# Mutating a minibinder against a DUF4351 domain

Target, a DUF4351 domain-containing protein from a Chloroflexota bacterium: MLDDILSETPAYKSIERKGLEKGLEKGREEGIAMGHEEERQLRLSSLRQKLLTILENRFPKLHPLTKKLTAQITRPDVLENLMVQLALARNFNEAQEALLEMAALND

Starting binder, 69 residues: SAEEFAEKFFGKNQIVTVKKLKEKMKKVKEYFAKALGLSEDEDGEDYLSEIATFLLDIALERGMVKIIN

Structure prediction before any mutation:
């Protein structure tokens, strides 16, 4: 009886609303984190595909090594820097050195 | 044979970091630079890099070495 009356008070409804808001906020934060990880994995996959396409046309003999090393690279920024360095490489030696340097910097 | 050279430079049943791999690649280049009388000019370095990459590909395909980060 008294609890039913108090549950209709502004203070009680405010407490219950804050609890609901905290639960929704936590769920949104967890969903955002999962979405960021999925986006990161899709970005990694897209970058690897683009890297291999570039190599197939310019440095085909590096394709097998690049495929193996870039599969182990987990940072999109490292793959992006590698793409730039491969685009600027003037010869096979420069491309190979850039590949090994970037692979060594991952973590 | 190419397989014999791959095993000579990269070993067998080895697990290596990329840094160690770079050291092994350098040794391959030094060996063939001397053996083939290649200069340090741009064309010689490209050829040596191609030889080292070729032998590494064999070592990886045959399971002689595995690369870790």

The site comprised two largely helical stretches of the target, K61 to Q72 and N91 to D107. The binder's helix 3 lay across L65, F92 and N93, its helix 2 faced L100, and strand 2 reached L69 and Q72. Each variant was compared with the template, the best design up to that point.

All structures and binding outcomes here were computed, and none was measured.

## 1. E50Q

Binder E50, in helix 3, formed a salt bridge with target K61 and rested against F92. Against the template, the E50Q variant tied on predicted affinity and was not adopted. Glutamine kept the F92 contact without the bridge, suggesting that a negative charge was dispensable here.

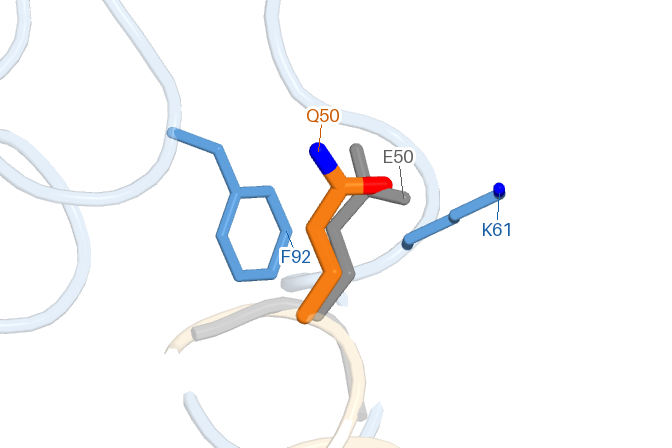
E50Q near target K61 and F92, with the old side chain gray, the new one orange and target residues blue. Each close-up shows one of several predicted models, with close polar atoms joined by dashes; a bond that most other predictions lack is treated as absent in the text.

## 2. G44N

Binder G44, in helix 3, had no lasting contact with the target. With G44N, the binder likely ranked below the template. No reliable bound arrangement emerged. Interface contacts did not explain this, though the binder's own fold may have needed glycine's small size or flexibility.

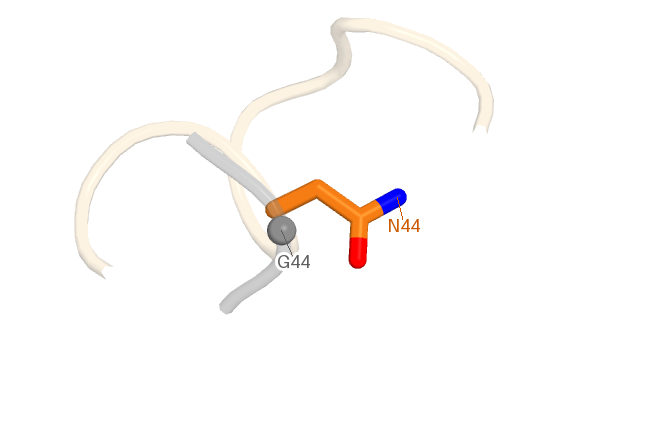
G44N overlaid on the template's pose, with no target residue close enough to draw.

## 3. E61T

Binder E61, in helix 3, only grazed target K68. Predicted binding by the E61T variant surpassed that of the template, which it replaced. Threonine hydrogen-bonded to K68, and binder M25 and T53 gained packing contacts, although some hydrogen bonds elsewhere disappeared. A short polar side chain may have met the lysine better than a long, mobile acid.

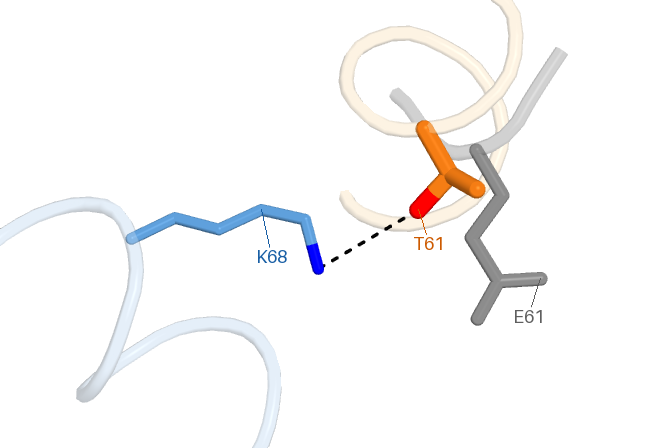
E61T beside target K68.

## 4. V18I and K22E

In helix 2, binder V18 sat against target A103 and A104, and K22 against L100. The double variant lost heavily to the template on predicted affinity. It could not be placed on the target with confidence. Isoleucine may have crowded the alanines, or glutamate may have repelled target E101; the effects were not separable.

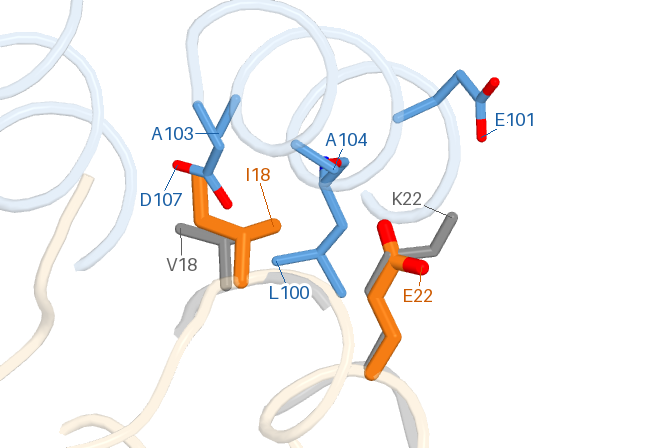
V18I and K22E overlaid on the template's pose, near target L100, E101, A103, A104 and D107.

## 5. E50R

Binder E50 still paired with target K61 and touched F92. With E50R, the binder likely ranked below the template. Arginine retained only the F92 contact. Since neutral glutamine had been tolerated, positive charge beside K61 was a likelier cause than the missing bridge.

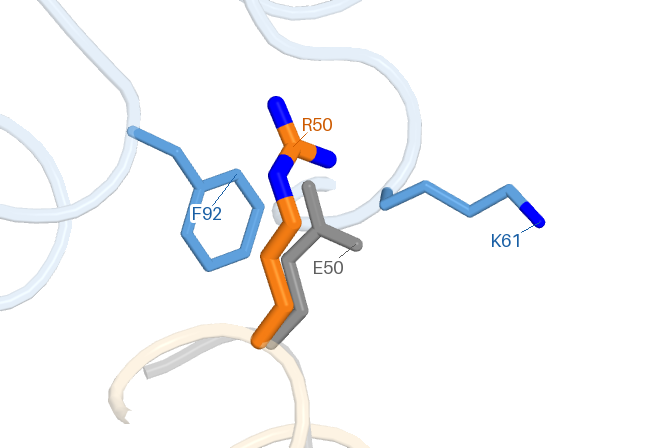
E50R near target K61 and F92.

## 6. T17H

Binder T17, in strand 1, brushed target D107. Modelled binding by the T17H variant exceeded that of the template, and the mutation was carried forward. Histidine made no persistent target contact, so any benefit was probably indirect. Binder L21 newly packed against target L69 and L100, and binder K29 hydrogen-bonded to N93.

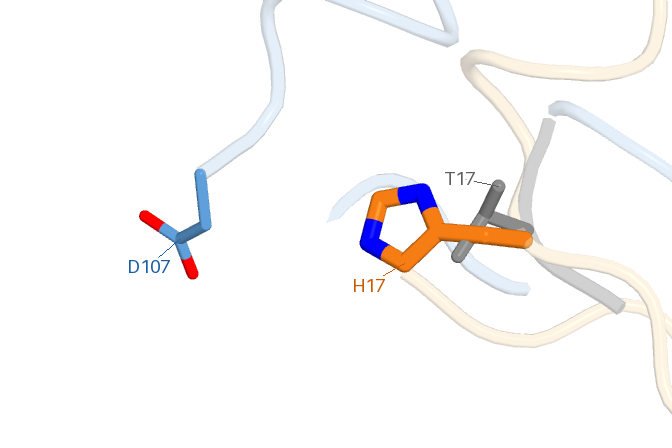
T17H near target D107.

## 7. I68F

Binder I68, in strand 2, made only glancing contact with target Q72. Against the template, the I68F variant lost on computed affinity. The ring found no stable partner, and neighbouring binder N69 lost its hydrogen bond to the Q72 backbone. Added bulk may have shifted the strand, at a cost that new hydrogen bonds elsewhere did not repay.

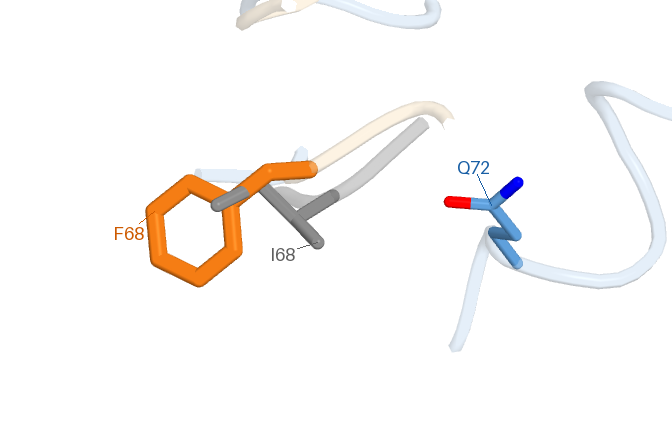
I68F near target Q72.

## 8. D57N

Binder D57, in helix 3, held a salt bridge with target K68. With D57N, the binder was predicted to rank far below the template. Asparagine hydrogen-bonded to the backbone of target L65 instead. Because the two side chains are nearly the same size, the loss pointed to the charge pairing with K68.

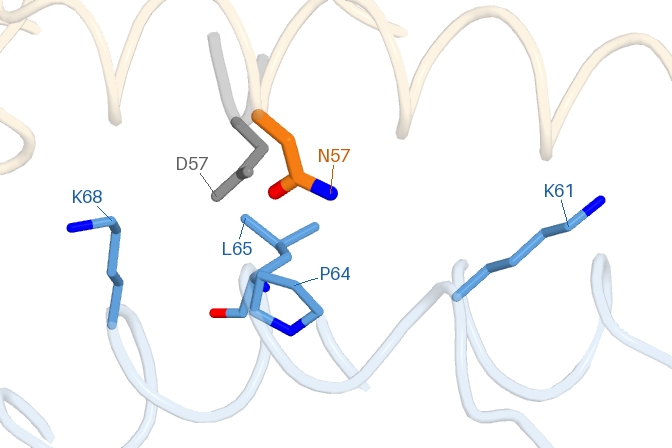
D57N among target K61, P64, L65 and K68.

## 9. E45L and L48A

In helix 3, binder E45 leaned on target N93, while L48 had no regular target contact. Predicted binding by the double variant far surpassed that of the template, and both mutations were kept. L45 still packed against N93, A48 stayed clear of the target, and binder S49 gained a hydrogen bond to Q96. Leucine may have covered N93 without the cost of shielding a charge from water, or alanine may have let the helix settle. Neither was tested alone.

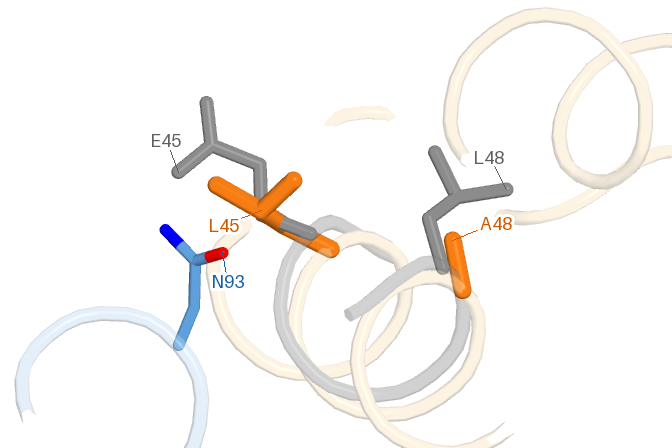
E45L and L48A near target N93.

## 10. D46V

Binder D46, in helix 3, packed against target N91 and F92 and hydrogen-bonded to the backbone of F92 and N93. The D46V variant tied with the template on predicted affinity, so aspartate stayed. Valine touched only N91, and binder S49 lost its hydrogen bonds. New packing by binder K22 on L100 and E42 on N91 may have compensated.

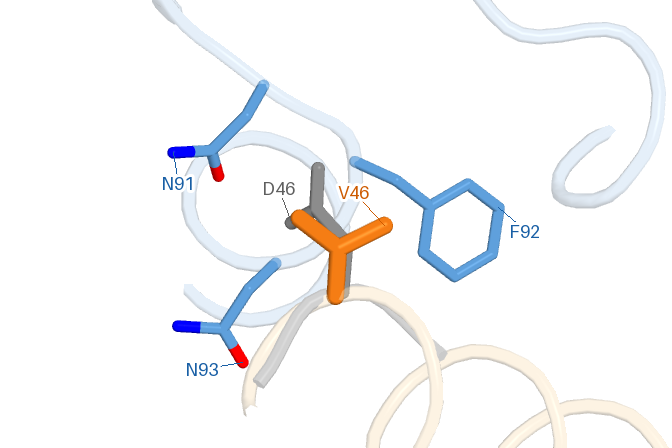
D46V beside target N91, F92 and N93.

## 11. E50K

Binder E50 lay against target K61 and F92, its salt bridge intact. With E50K, the binder likely ranked far below the template. Lysine touched F92 but not K61. As with arginine, repulsion between like charges was the plausible reason.

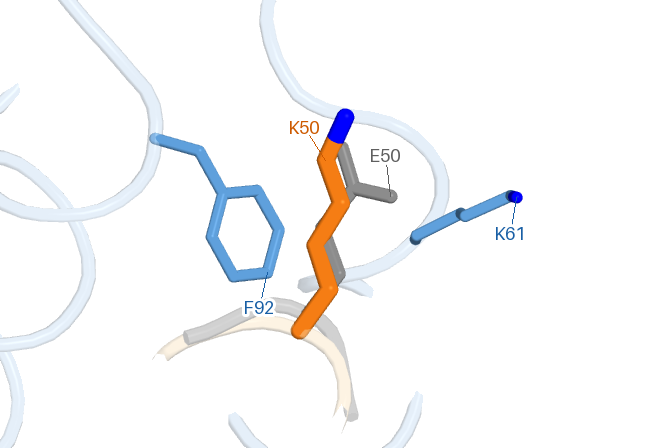
E50K near target K61 and F92.

## 12. L60I

Binder L60, in helix 3, packed against target K68. Computed binding by the L60I variant resembled that of the template, which was retained. Isoleucine made the same contact, suggesting that either branched hydrocarbon could cover the nonpolar stem of the lysine.

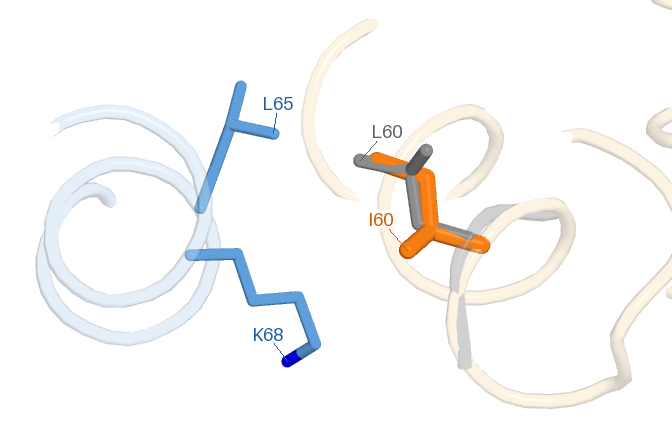
L60I near target L65 and K68.

## 13. D46E and T61K

Binder D46 gripped the target from N91 to N93, and T61 hydrogen-bonded to target K68. Against the template, this variant lost by a wide margin on predicted affinity. Glutamate preserved aspartate's contacts and added a hydrogen bond to N91. The new lysine found no steady partner, and the bridge from binder D57 to K68 disappeared. This suggested repulsion at K68, although a cost from D46E could not be excluded.

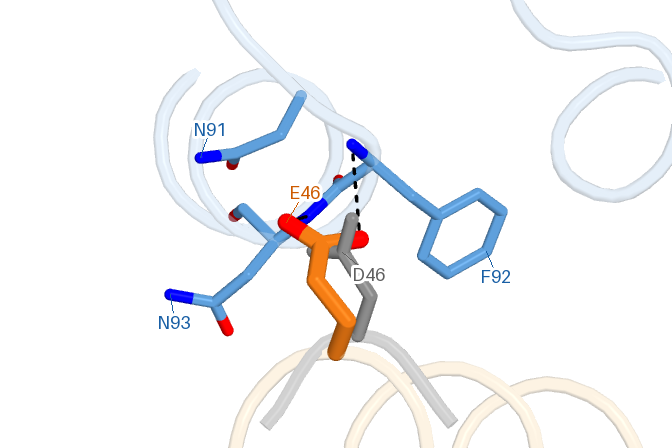
D46E beside target N91, F92 and N93.

## 14. M25L

Binder M25, in helix 2, spanned target Q96 and L100. With M25L, the binder likely ranked alongside the template, and methionine remained. The shorter leucine reached only L100, and binder K29 lost its hydrogen bond to Q96. Keeping a hydrophobic partner for L100 may have sufficed.

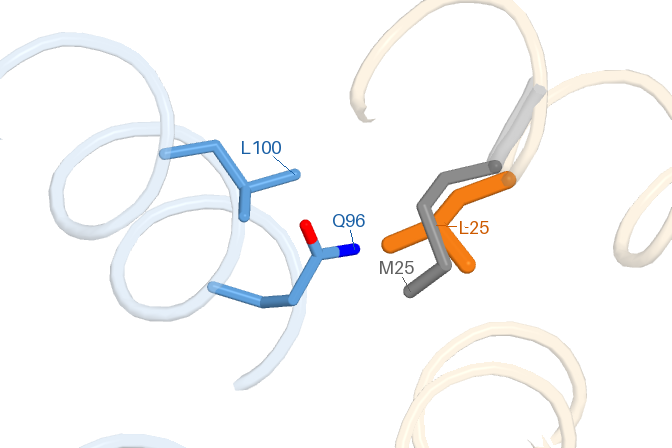
M25L near target Q96 and L100.

## 15. K22V

Binder K22, in helix 2, now formed a salt bridge with target E101. Predicted binding by the K22V variant trailed far behind that of the template. Valine packed against L100, while binder L21 lost its contact there. A short hydrophobic group apparently could not replace lysine's reach and charge, and valine also suits helices less well.

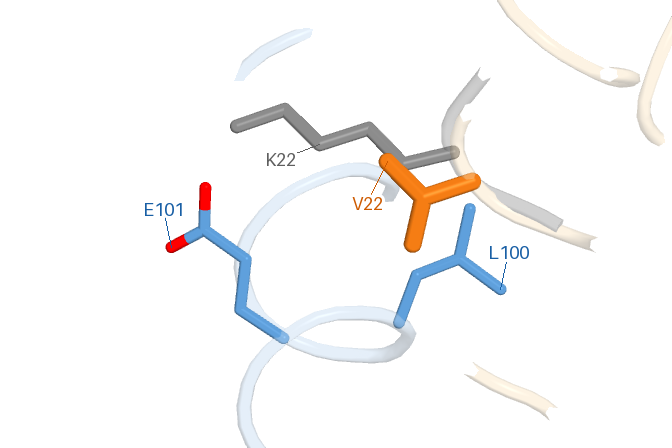
K22V near target L100 and E101.

## 16. S49T and E50Y

Binder S49, in helix 3, touched target F92 and N93 and hydrogen-bonded to N93 and Q96; E50 met K61 and F92. The double variant lost badly to the template on modelled affinity. Its placement on the target was uncertain. Both mutations added bulk around F92, so crowding was plausible, but neither could be singled out.

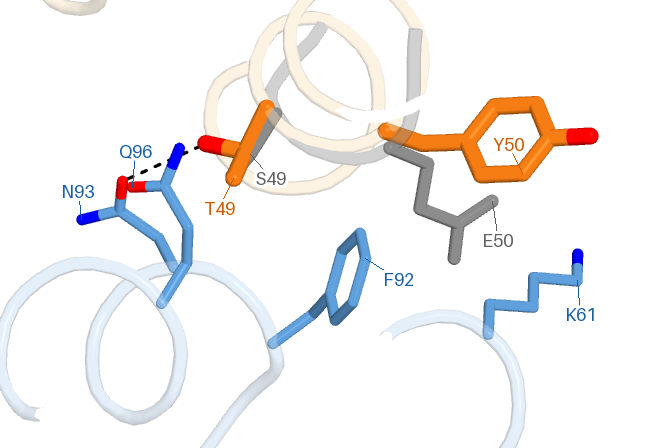
S49T and E50Y among target K61, F92, N93 and Q96.

## 17. L21K and K22H

In helix 2, binder L21 packed against target L100, and K22 paired with E101. With L21K and K22H, the binder likely ranked far below the template. No dependable model of the complex resulted. Lysine would bring charge to a hydrophobic contact, while the shorter, mostly neutral histidine would pair poorly with E101. Either could have contributed.

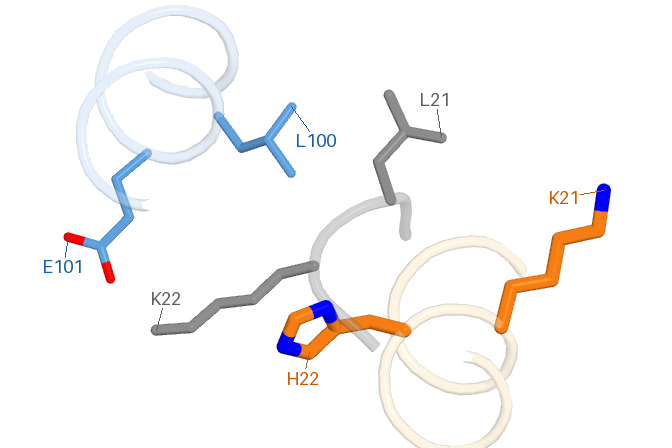
L21K and K22H overlaid on the template's pose, near target L100 and E101.

## 18. K19D and D46E

Binder K19, in helix 2, skimmed target A104, and D46 bonded to the backbone of target F92 and N93. Expected binding by this variant fell far short of the template's. Its bound position was unresolved. Aspartate may have been unwelcome near the target's acidic end, or the longer glutamate may have strained the fit. Both D46E variants fared poorly, but each carried another mutation.

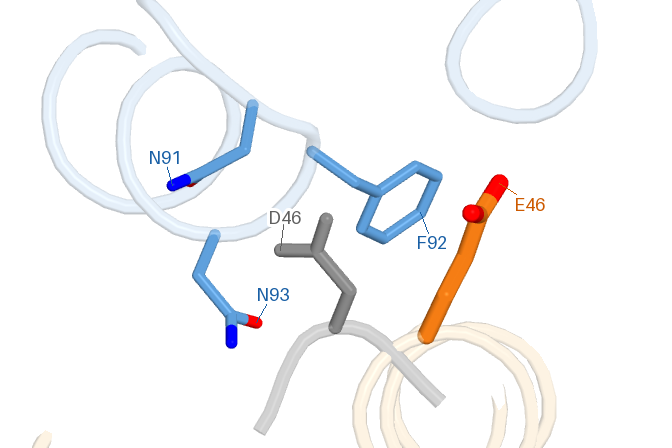
D46E near target N91, F92 and N93.

## The final design and the target's preferences

The best design came from variant 9 and carried T17H, E45L, L48A and E61T. Its interface was modelled with confidence, and its predicted binding was far better than that of the starting binder.

Final binder: SAEEFAEKFFGKNQIVHVKKLKEKMKKVKEYFAKALGLSEDEDGLDYASEIATFLLDIALTRGMVKIIN

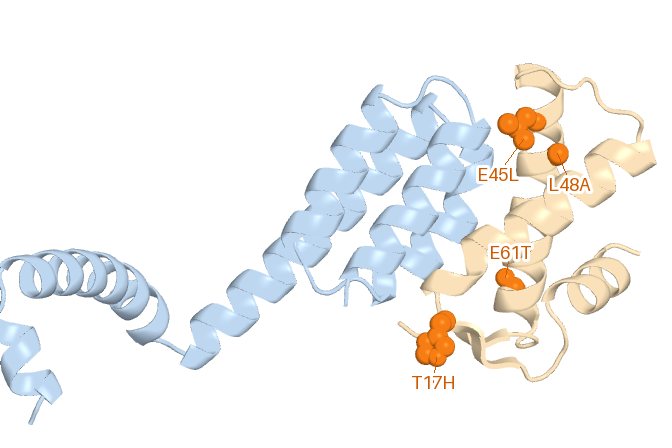
The final complex, target pale blue and binder pale orange, with side chains that differ from the start as orange spheres.

The predictions favored charge complementarity at the target's lysines and at E101. Target K68 was best served by an acid at binder position 57, a short polar threonine at 61, and leucine or isoleucine at 60. Target K61 accepted glutamate or glutamine at binder position 50, and target E101 favored lysine at 22.

Around target L100, A103 and A104, the favored design placed hydrophobic binder residues: V18, L21 and M25, with leucine also tolerated at 25. Against target N91 to Q96, it used a small hydrogen-bonding serine at 49, aspartate at 46 (valine was comparable), and leucine at 45 together with alanine at 48. Histidine at 17 was preferred without an evident direct contact.

The predictions argued against positive charge at binder position 50, neutralizing D57, replacing K22 with valine, and the bulkier G44N and I68F substitutions. On the less certain evidence of paired mutations, they also discouraged lysine at 21 or 61, glutamate at 46, and larger side chains at 49 and 50.